# Sequence changes in a minibinder for a YchJ-like protein

The target was a bacterial YchJ-like middle NTF2-like domain-containing protein.

Target sequence: MNCPCDSGRVYAKCCGPFHQGLAAETAEQLMRSRYSAFVLNLYDYLMKTWHTSTRPVSLADEEPVRWLGLKVKNTQSDLLHAEVEFIARYKIAGKAWKLHEKSCFVFEDNSWYYVDGDILES

Starting binder sequence: QEIQEFIRELNRRFFLGRVEPYREEEIEEFRRLLRERIRGRSPEERRRLLRQVRNYFIIRLYQPRKALREVLEELEQ

Predicted starting complex, target first:
């Protein structure tokens, strides 16, 4: 099975290990694994990797979202902080949309966490 | 810049820590704040702002996503 994150690798050698408990070594790995988790409805993984300061209470699936693809455009990182810029496409209620986000990640307690992001228009 | 700050204020006010379905008055307040923010803007600026709001919350909404999506669709008309 090709990885949902569109890395060009099979899931078992891309995002799968992270979903099974391996800690992501980079923010880009975490970002890709979180995208794959949205595709696969792995809500516990999403909550586990969301920084507590911005974590939603729950990601209950009230209305289905169909993810259509991911492109990582840029990454910047230091030891404790990272930014990952990406475009994701999705469909909801019959309409297709483009999400362009510059996401911020922090390294805490030997793990990367998603914090928040700026929504860009392109 | 200012749109990012507005979106984060909406997140803090309406979404962080939320565990219950929105009450009608909360949906009305969300609608009112969006209407105020888009007032006087060109149709293109309104669409961009509403898309940015939609894109920020697509992965963050708990349970009331449909109700808030319907507000956004109403305002995009």
């Amino acid at each position: 099975m090709n990885c949902p994150c569109d890395s060009g690798r099979v899931y078992a050698k891309c995002c799968g290990p992270f979903h099974q408990g391996l800690a992501a070594e980079t923010a880009e790995q975490l970002m890709r694994s979180r995208y794959s988790a949205f595709v696969l409805n792995l809500y516990d993984y999403l909550m586990k990797t969301w920084h507590t300061s911005t974590r939603p209470v729950s990601l209950a699936d009230e209305e289905p979202v169909r993810w259509l693809g991911l492109k990582v455009k840029n990454t910047q990182s230091d030891l404790l902080h990272a930014e990952v810029e990406f475009i994701a496409r999705y469909k909801i209620a019959g309409k297709a949309w483009k999400l362009h986000e510059k996401s911020c990640f922090v390294f805490e307690d030997n793990s990367w966490y998603y914090v928040d992001g700026d929504i860009l228009e392109s | 810049q200012e749109i990012q700050e507005f979106i984060r204020e909406l997140n803090r006010r309406f979404f962080l820590g939320r565990v219950e379905p929105y009450r009608e008055e909360e949906i009305e307040e969300f609608r009112r704040l969006l209407r105020e923010r888009i007032r006087g803007r060109s149709p293109e600026e309104r669409r961009r702002l509403l898309r940015q709001v939609r894109n920020y919350f697509i992965i963050r909404l708990y349970q009331p996503r449909k109700a808030l999506r319907e507000v956004l669709e109403e305002l995009e008309q």

All structures were predicted, and each replacement's effect was inferred from the modelled interface rather than measured.

1. L16N made predicted binding much weaker. In the starting design, binder loop residue L16 rested against target T54, whereas the variant could not be placed reliably on the target. Polar asparagine was probably a poor substitute for leucine at this packing contact.

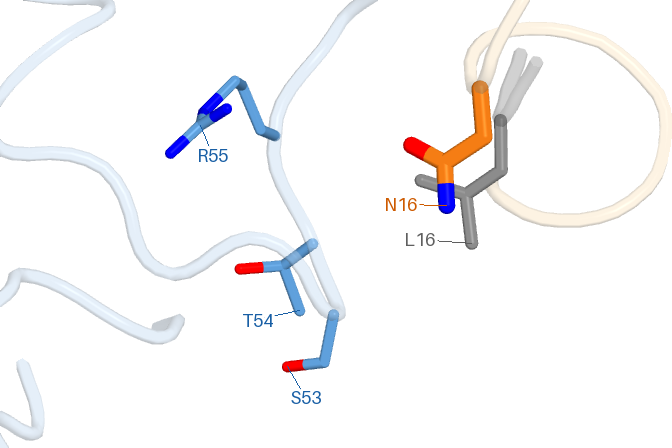
L16N overlaid on the earlier pose, with the old side chain gray, the new one orange and target S53, T54 and R55 blue. In every panel, a dashed line is a polar contact in that particular model; some don't hold up in repeat predictions, and the text doesn't count them.

2. With Q4N, computed binding went up. Both amides, in the binder's first helix, packed against target D118 and hydrogen-bonded to the backbone of I119, so the contacts did not explain the advantage of the shorter one. This variant became the best design so far.

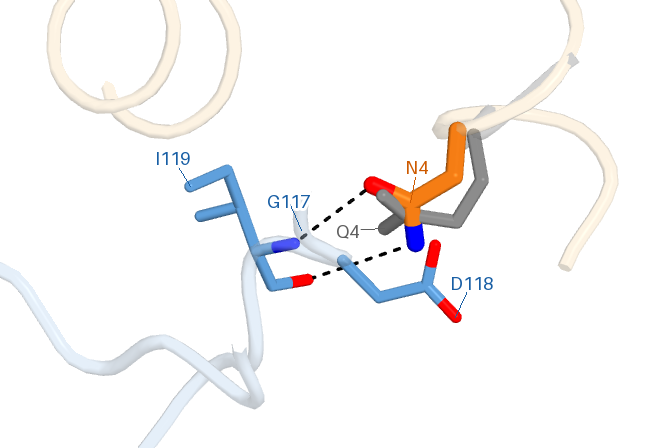
Q4N beside target G117, D118 and I119.

3. Y62R weakened the modelled interaction. The binder's loop tyrosine had only grazed target D61 and E62, while arginine packed against A60 and V65 and formed a salt bridge with D61. These added contacts may not have repaid the cost of restraining and desolvating a flexible, charged side chain. Tyrosine was retained.

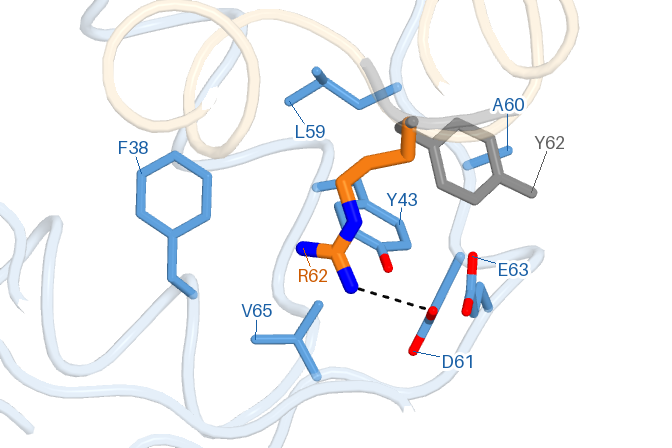
Y62R among target residues including A60, D61 and V65.

4. Computed binding fell sharply with R8M/R60V, and no dependable pose emerged. Binder R8 had formed a salt bridge with target D118. Binder R60 had formed another with target D116, besides lying against W50 and hydrogen-bonding to Y114. Neither nonpolar replacement could pair with an aspartate, a likely cause of the loss, although their separate effects were unknown.

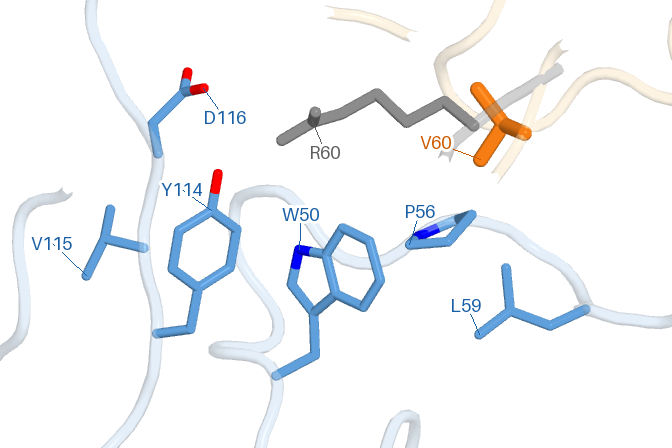
R60V overlaid on the earlier pose near target W50, Y114 and D116.

5. R8N/Q52R/N55W gave far weaker predicted binding and left the binder's placement uncertain. Besides removing the charge of binder R8, it altered two third-helix amides that had hydrogen-bonded to the target: Q52 to the I119 backbone, and N55 to Y90 and the K98 backbone. Tryptophan may have been too bulky there, but no single replacement could be blamed.

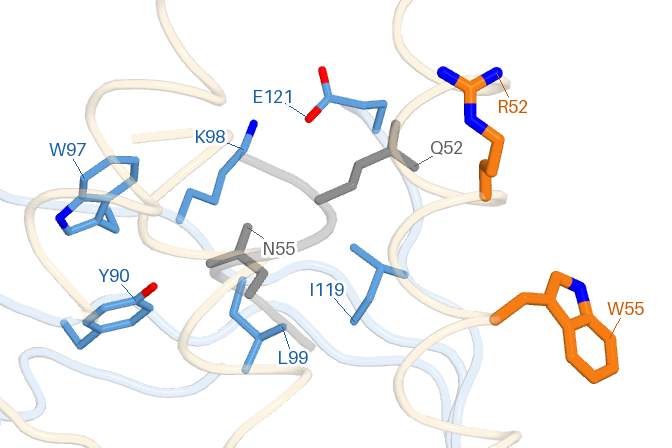
N55W and Q52R overlaid on the earlier pose near target Y90, K98, I119 and E121.

6. The modelled interaction got stronger with V19E/Q52M. Binder E19 lay against target V57, as valine had. Binder M52 gave up glutamine's hydrogen bond but still packed against target I119 and E121, and binder R69 gained packing against target E63. Methionine may have suited the nonpolar I119, though neither replacement was tested alone. Both were carried forward.

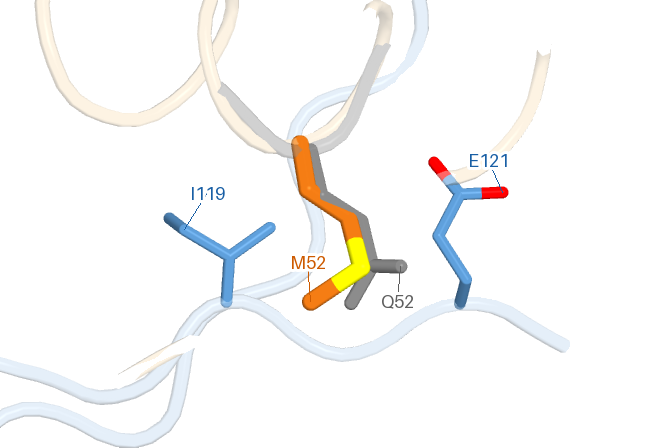
Q52M beside target I119 and E121.

7. G17E/R18K/R51K lowered computed binding greatly. Binder positions 17 and 18 lost their marginal contact with target V57. Binder K51 still lay against target W97 but lacked arginine's salt bridge to E121, perhaps because lysine has a shorter reach. Replacing glycine may also have strained the binder loop. New contacts with target L99 and S58 did not compensate.

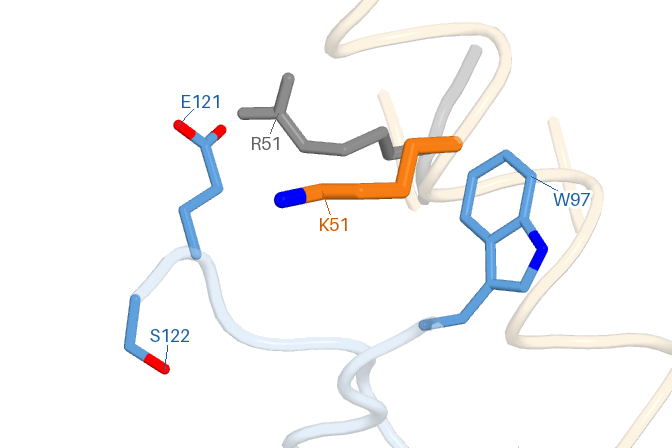
R51K beside target W97, E121 and S122.

8. Predicted binding was much weaker with R8E/R37F, and the binder adopted a different pose. Position 37, in its second helix, had no lasting target contact before or after. Binder position 8 lost its salt bridge to target D118, and repulsion between the two acids was a plausible contributor.

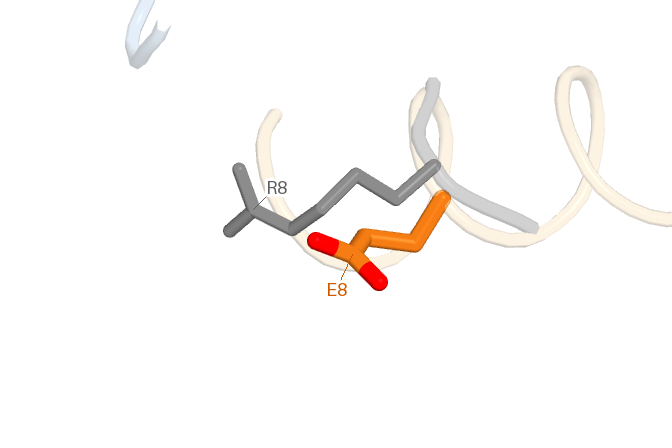
R8E with the old binder overlaid on the new pose and no target residue near enough to draw.

9. P64E weakened the modelled interaction severely, leaving no trustworthy pose. Binder P64 had made no persistent contact with the target, so lost contacts offered no explanation. Proline restricts the backbone and may have helped shape this version of the loop.

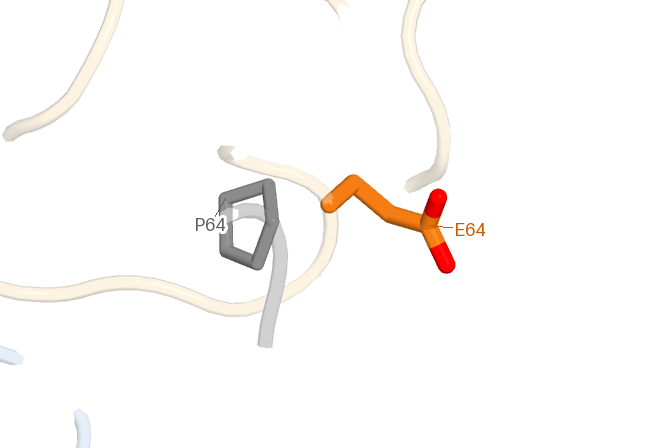
P64E, with no target residue near enough to draw.

10. With Q1N/R18Y, computed binding went down steeply. Binder position 1 still had no stable target contact, and Y18 merely brushed target V57, as arginine had. Binder R60 gained packing against target Y114, while binder R69 lost its packing against target E63. These small differences did not account for so large a drop.

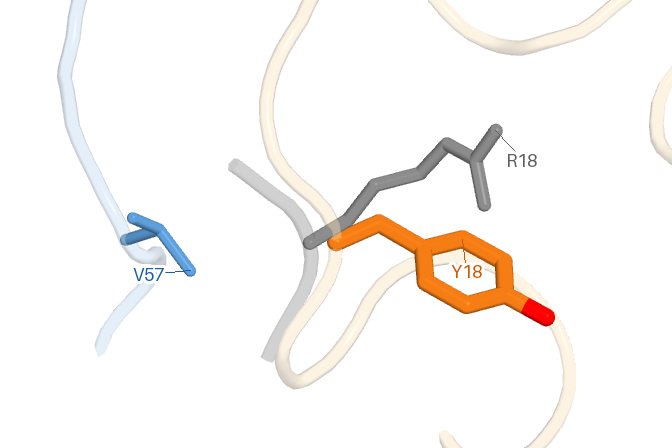
R18Y near target V57.

11. E19I left predicted binding essentially unchanged. Isoleucine rested against target V57 just as glutamate had, and binder R69 picked up a contact with target A93. Binder position 19 thus appeared to accept either a charged or a nonpolar side chain. The best design so far kept glutamate.

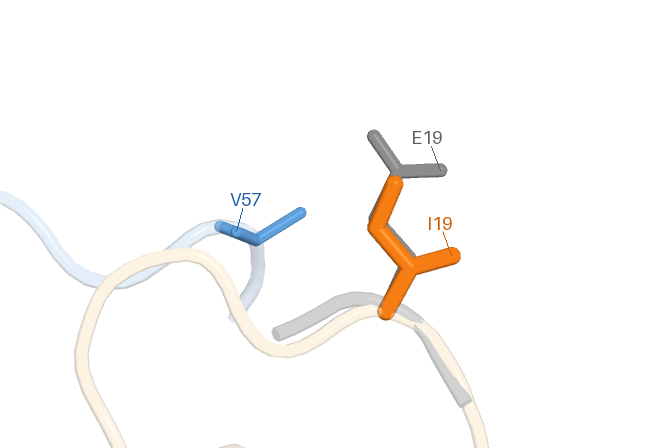
E19I beside target V57.

12. Computed binding stayed about the same with R54V. Valine preserved the third helix's contact with target W97, suggesting that arginine's charge was dispensable here. Binder R69 also stopped packing against target E63, with no evident net cost. The replacement was not kept.

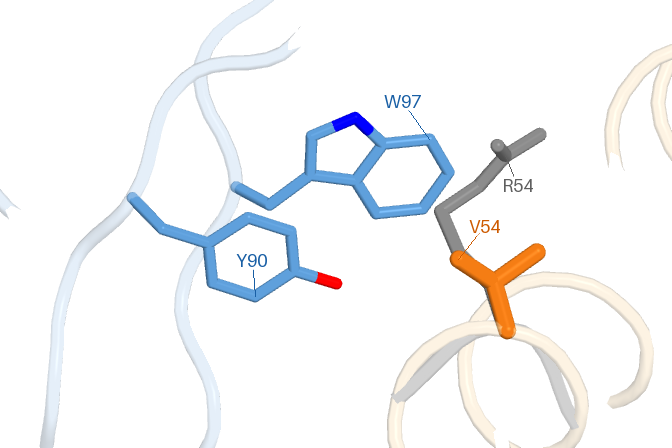
R54V near target Y90 and W97.

13. R8E/E19R/I59N made the modelled interaction far weaker, with no reliable arrangement of the complex. Binder I59 had nestled against target F38, W50 and W67, an aromatic cluster likely to suit asparagine poorly. However, the variant also reversed the binder charges facing target D118 and V57, so the causes could not be separated.

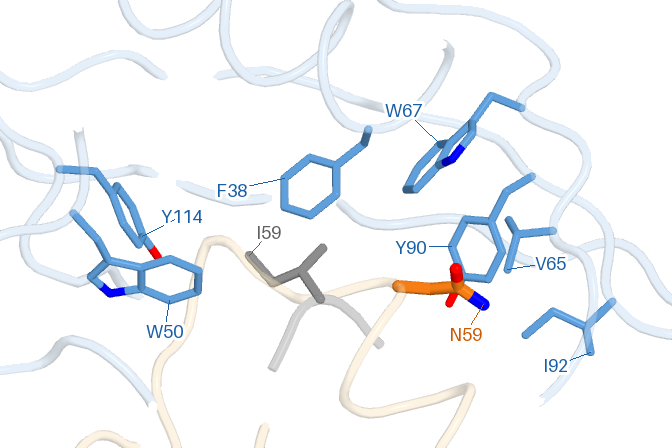
I59N with target residues including F38, W50 and W67.

14. Predicted binding became much weaker with R18F/R48L. Binder F18 still only skimmed target V57, and binder L48 still packed against target E121. Binder E19 and M52, however, lost their packing against target V57 and E121, respectively. Removing a positive charge beside the acidic E121 may have mattered, as may losing binder R18.

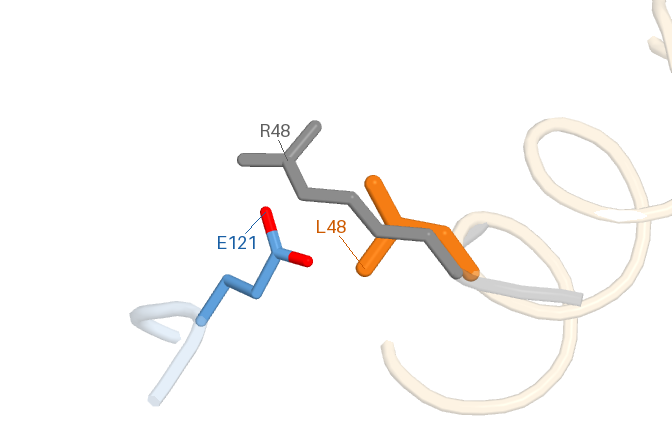
R48L beside target E121.

15. M52V/I58F sent computed binding far down. Binder V52 kept the contacts with target I119 and E121, but binder F58 lost isoleucine's packing against target V65 and Y90. The pose shifted: binder I59 exchanged target F38 for Y90, and binder R60 left target W50 and gained a salt bridge to E101. The larger ring possibly displaced the binder, though valine could have contributed.

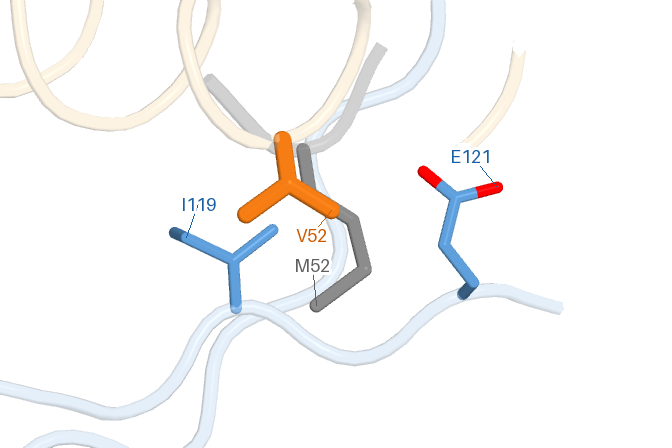
M52V beside target I119 and E121.

16. Y22S/Q63G/P64E strengthened predicted binding. Binder Q63 had scarcely reached target E62, whereas G63 formed backbone hydrogen bonds with target A60 and D61. Binder E64 and R65 also bonded to target D61 through their backbones, and R65 gained packing against target D61 and E63. Binder position 22 stayed off the interface, and binder E19 lost contact with target V57. Since P64E alone had been very damaging, its context evidently mattered. Glycine's flexibility may have let the loop present the backbone NH that proline lacks. All three replacements were carried forward.

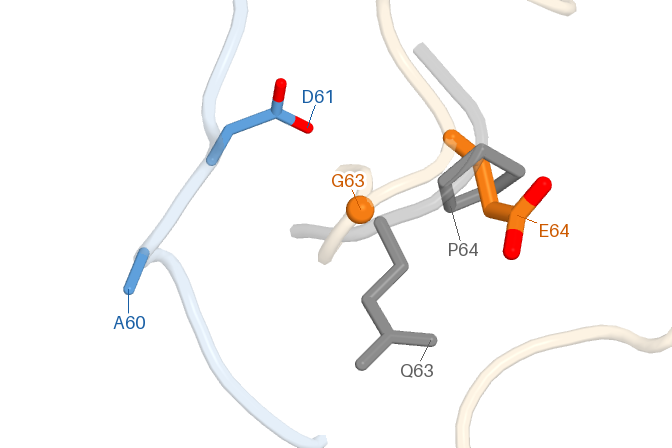
Q63G and P64E beside target A60 and D61.

17. The modelled interaction got much weaker with N4W/R8Y/R65Y, and no credible pose remained. Binder N4 and R8 had engaged target D118 and the neighbouring backbone, while binder R65 had lain against target D61, E63, V65 and I92. Bulky, uncharged aromatics probably matched these acidic sites poorly, although their individual shares were unresolved.

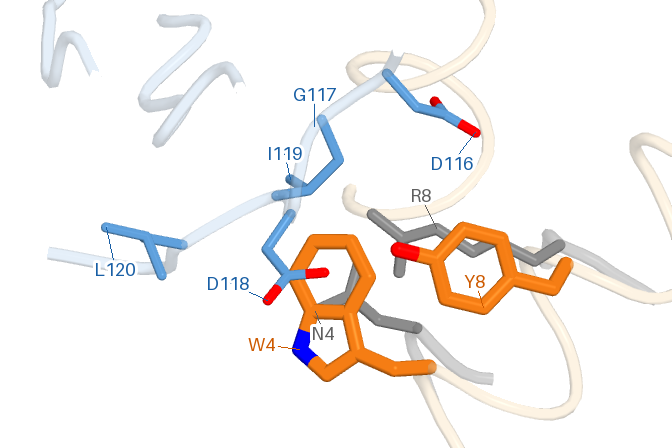
R8Y and N4W overlaid on the earlier pose near target G117, D118 and I119.

The best design overall was variant 16, which carried Q4N/V19E/Y22S/Q52M/Q63G/P64E. Its interface was modelled with confidence, and its predicted binding was far stronger than that of the starting design.

Final binder sequence: QEINEFIRELNRRFFLGREEPSREEEIEEFRRLLRERIRGRSPEERRRLLRMVRNYFIIRLYGERKALREVLEELEQ

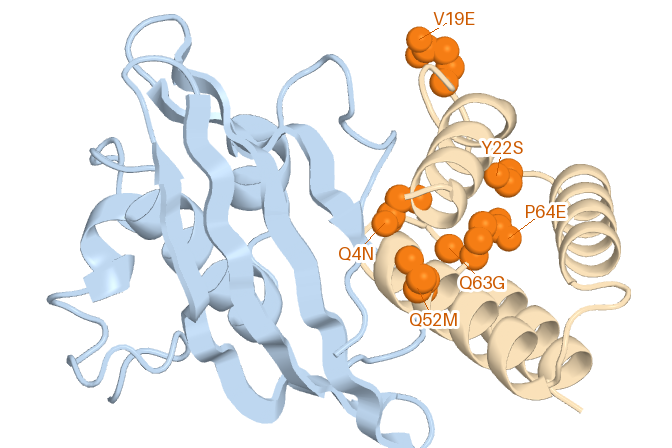
The final complex, with the target pale blue, the binder pale orange and side chains that differ from the start as orange spheres.

The predictions favored a binder that met the target's acids with arginines: binder R8, R51, R60 and R69 paired with target D118, E121, D116 and E63, respectively. They also favored aliphatic packing, with binder I59 against target F38, W50 and W67, binder I58 against target V65 and Y90, binder M52 against target I119, and binder L16 against target T54. Short amides at binder positions 4 and 55 hydrogen-bonded to the target backbone, and binder Y56 bonded to target D116. A glycine-containing stretch at binder positions 63 to 65 offered its backbone to target A60 and D61. Many of these preferences rested on contacts or combined replacements rather than isolated tests.

Binder positions 19 and 54 tolerated nonpolar replacements. The predictions disfavored asparagine at binder position 16, arginine at 62, and glutamate at 64 when introduced alone. Every variant that replaced binder R8 or R18 had much weaker predicted binding, though always alongside other changes, so keeping both was the favored course despite the marginal target contact of R18.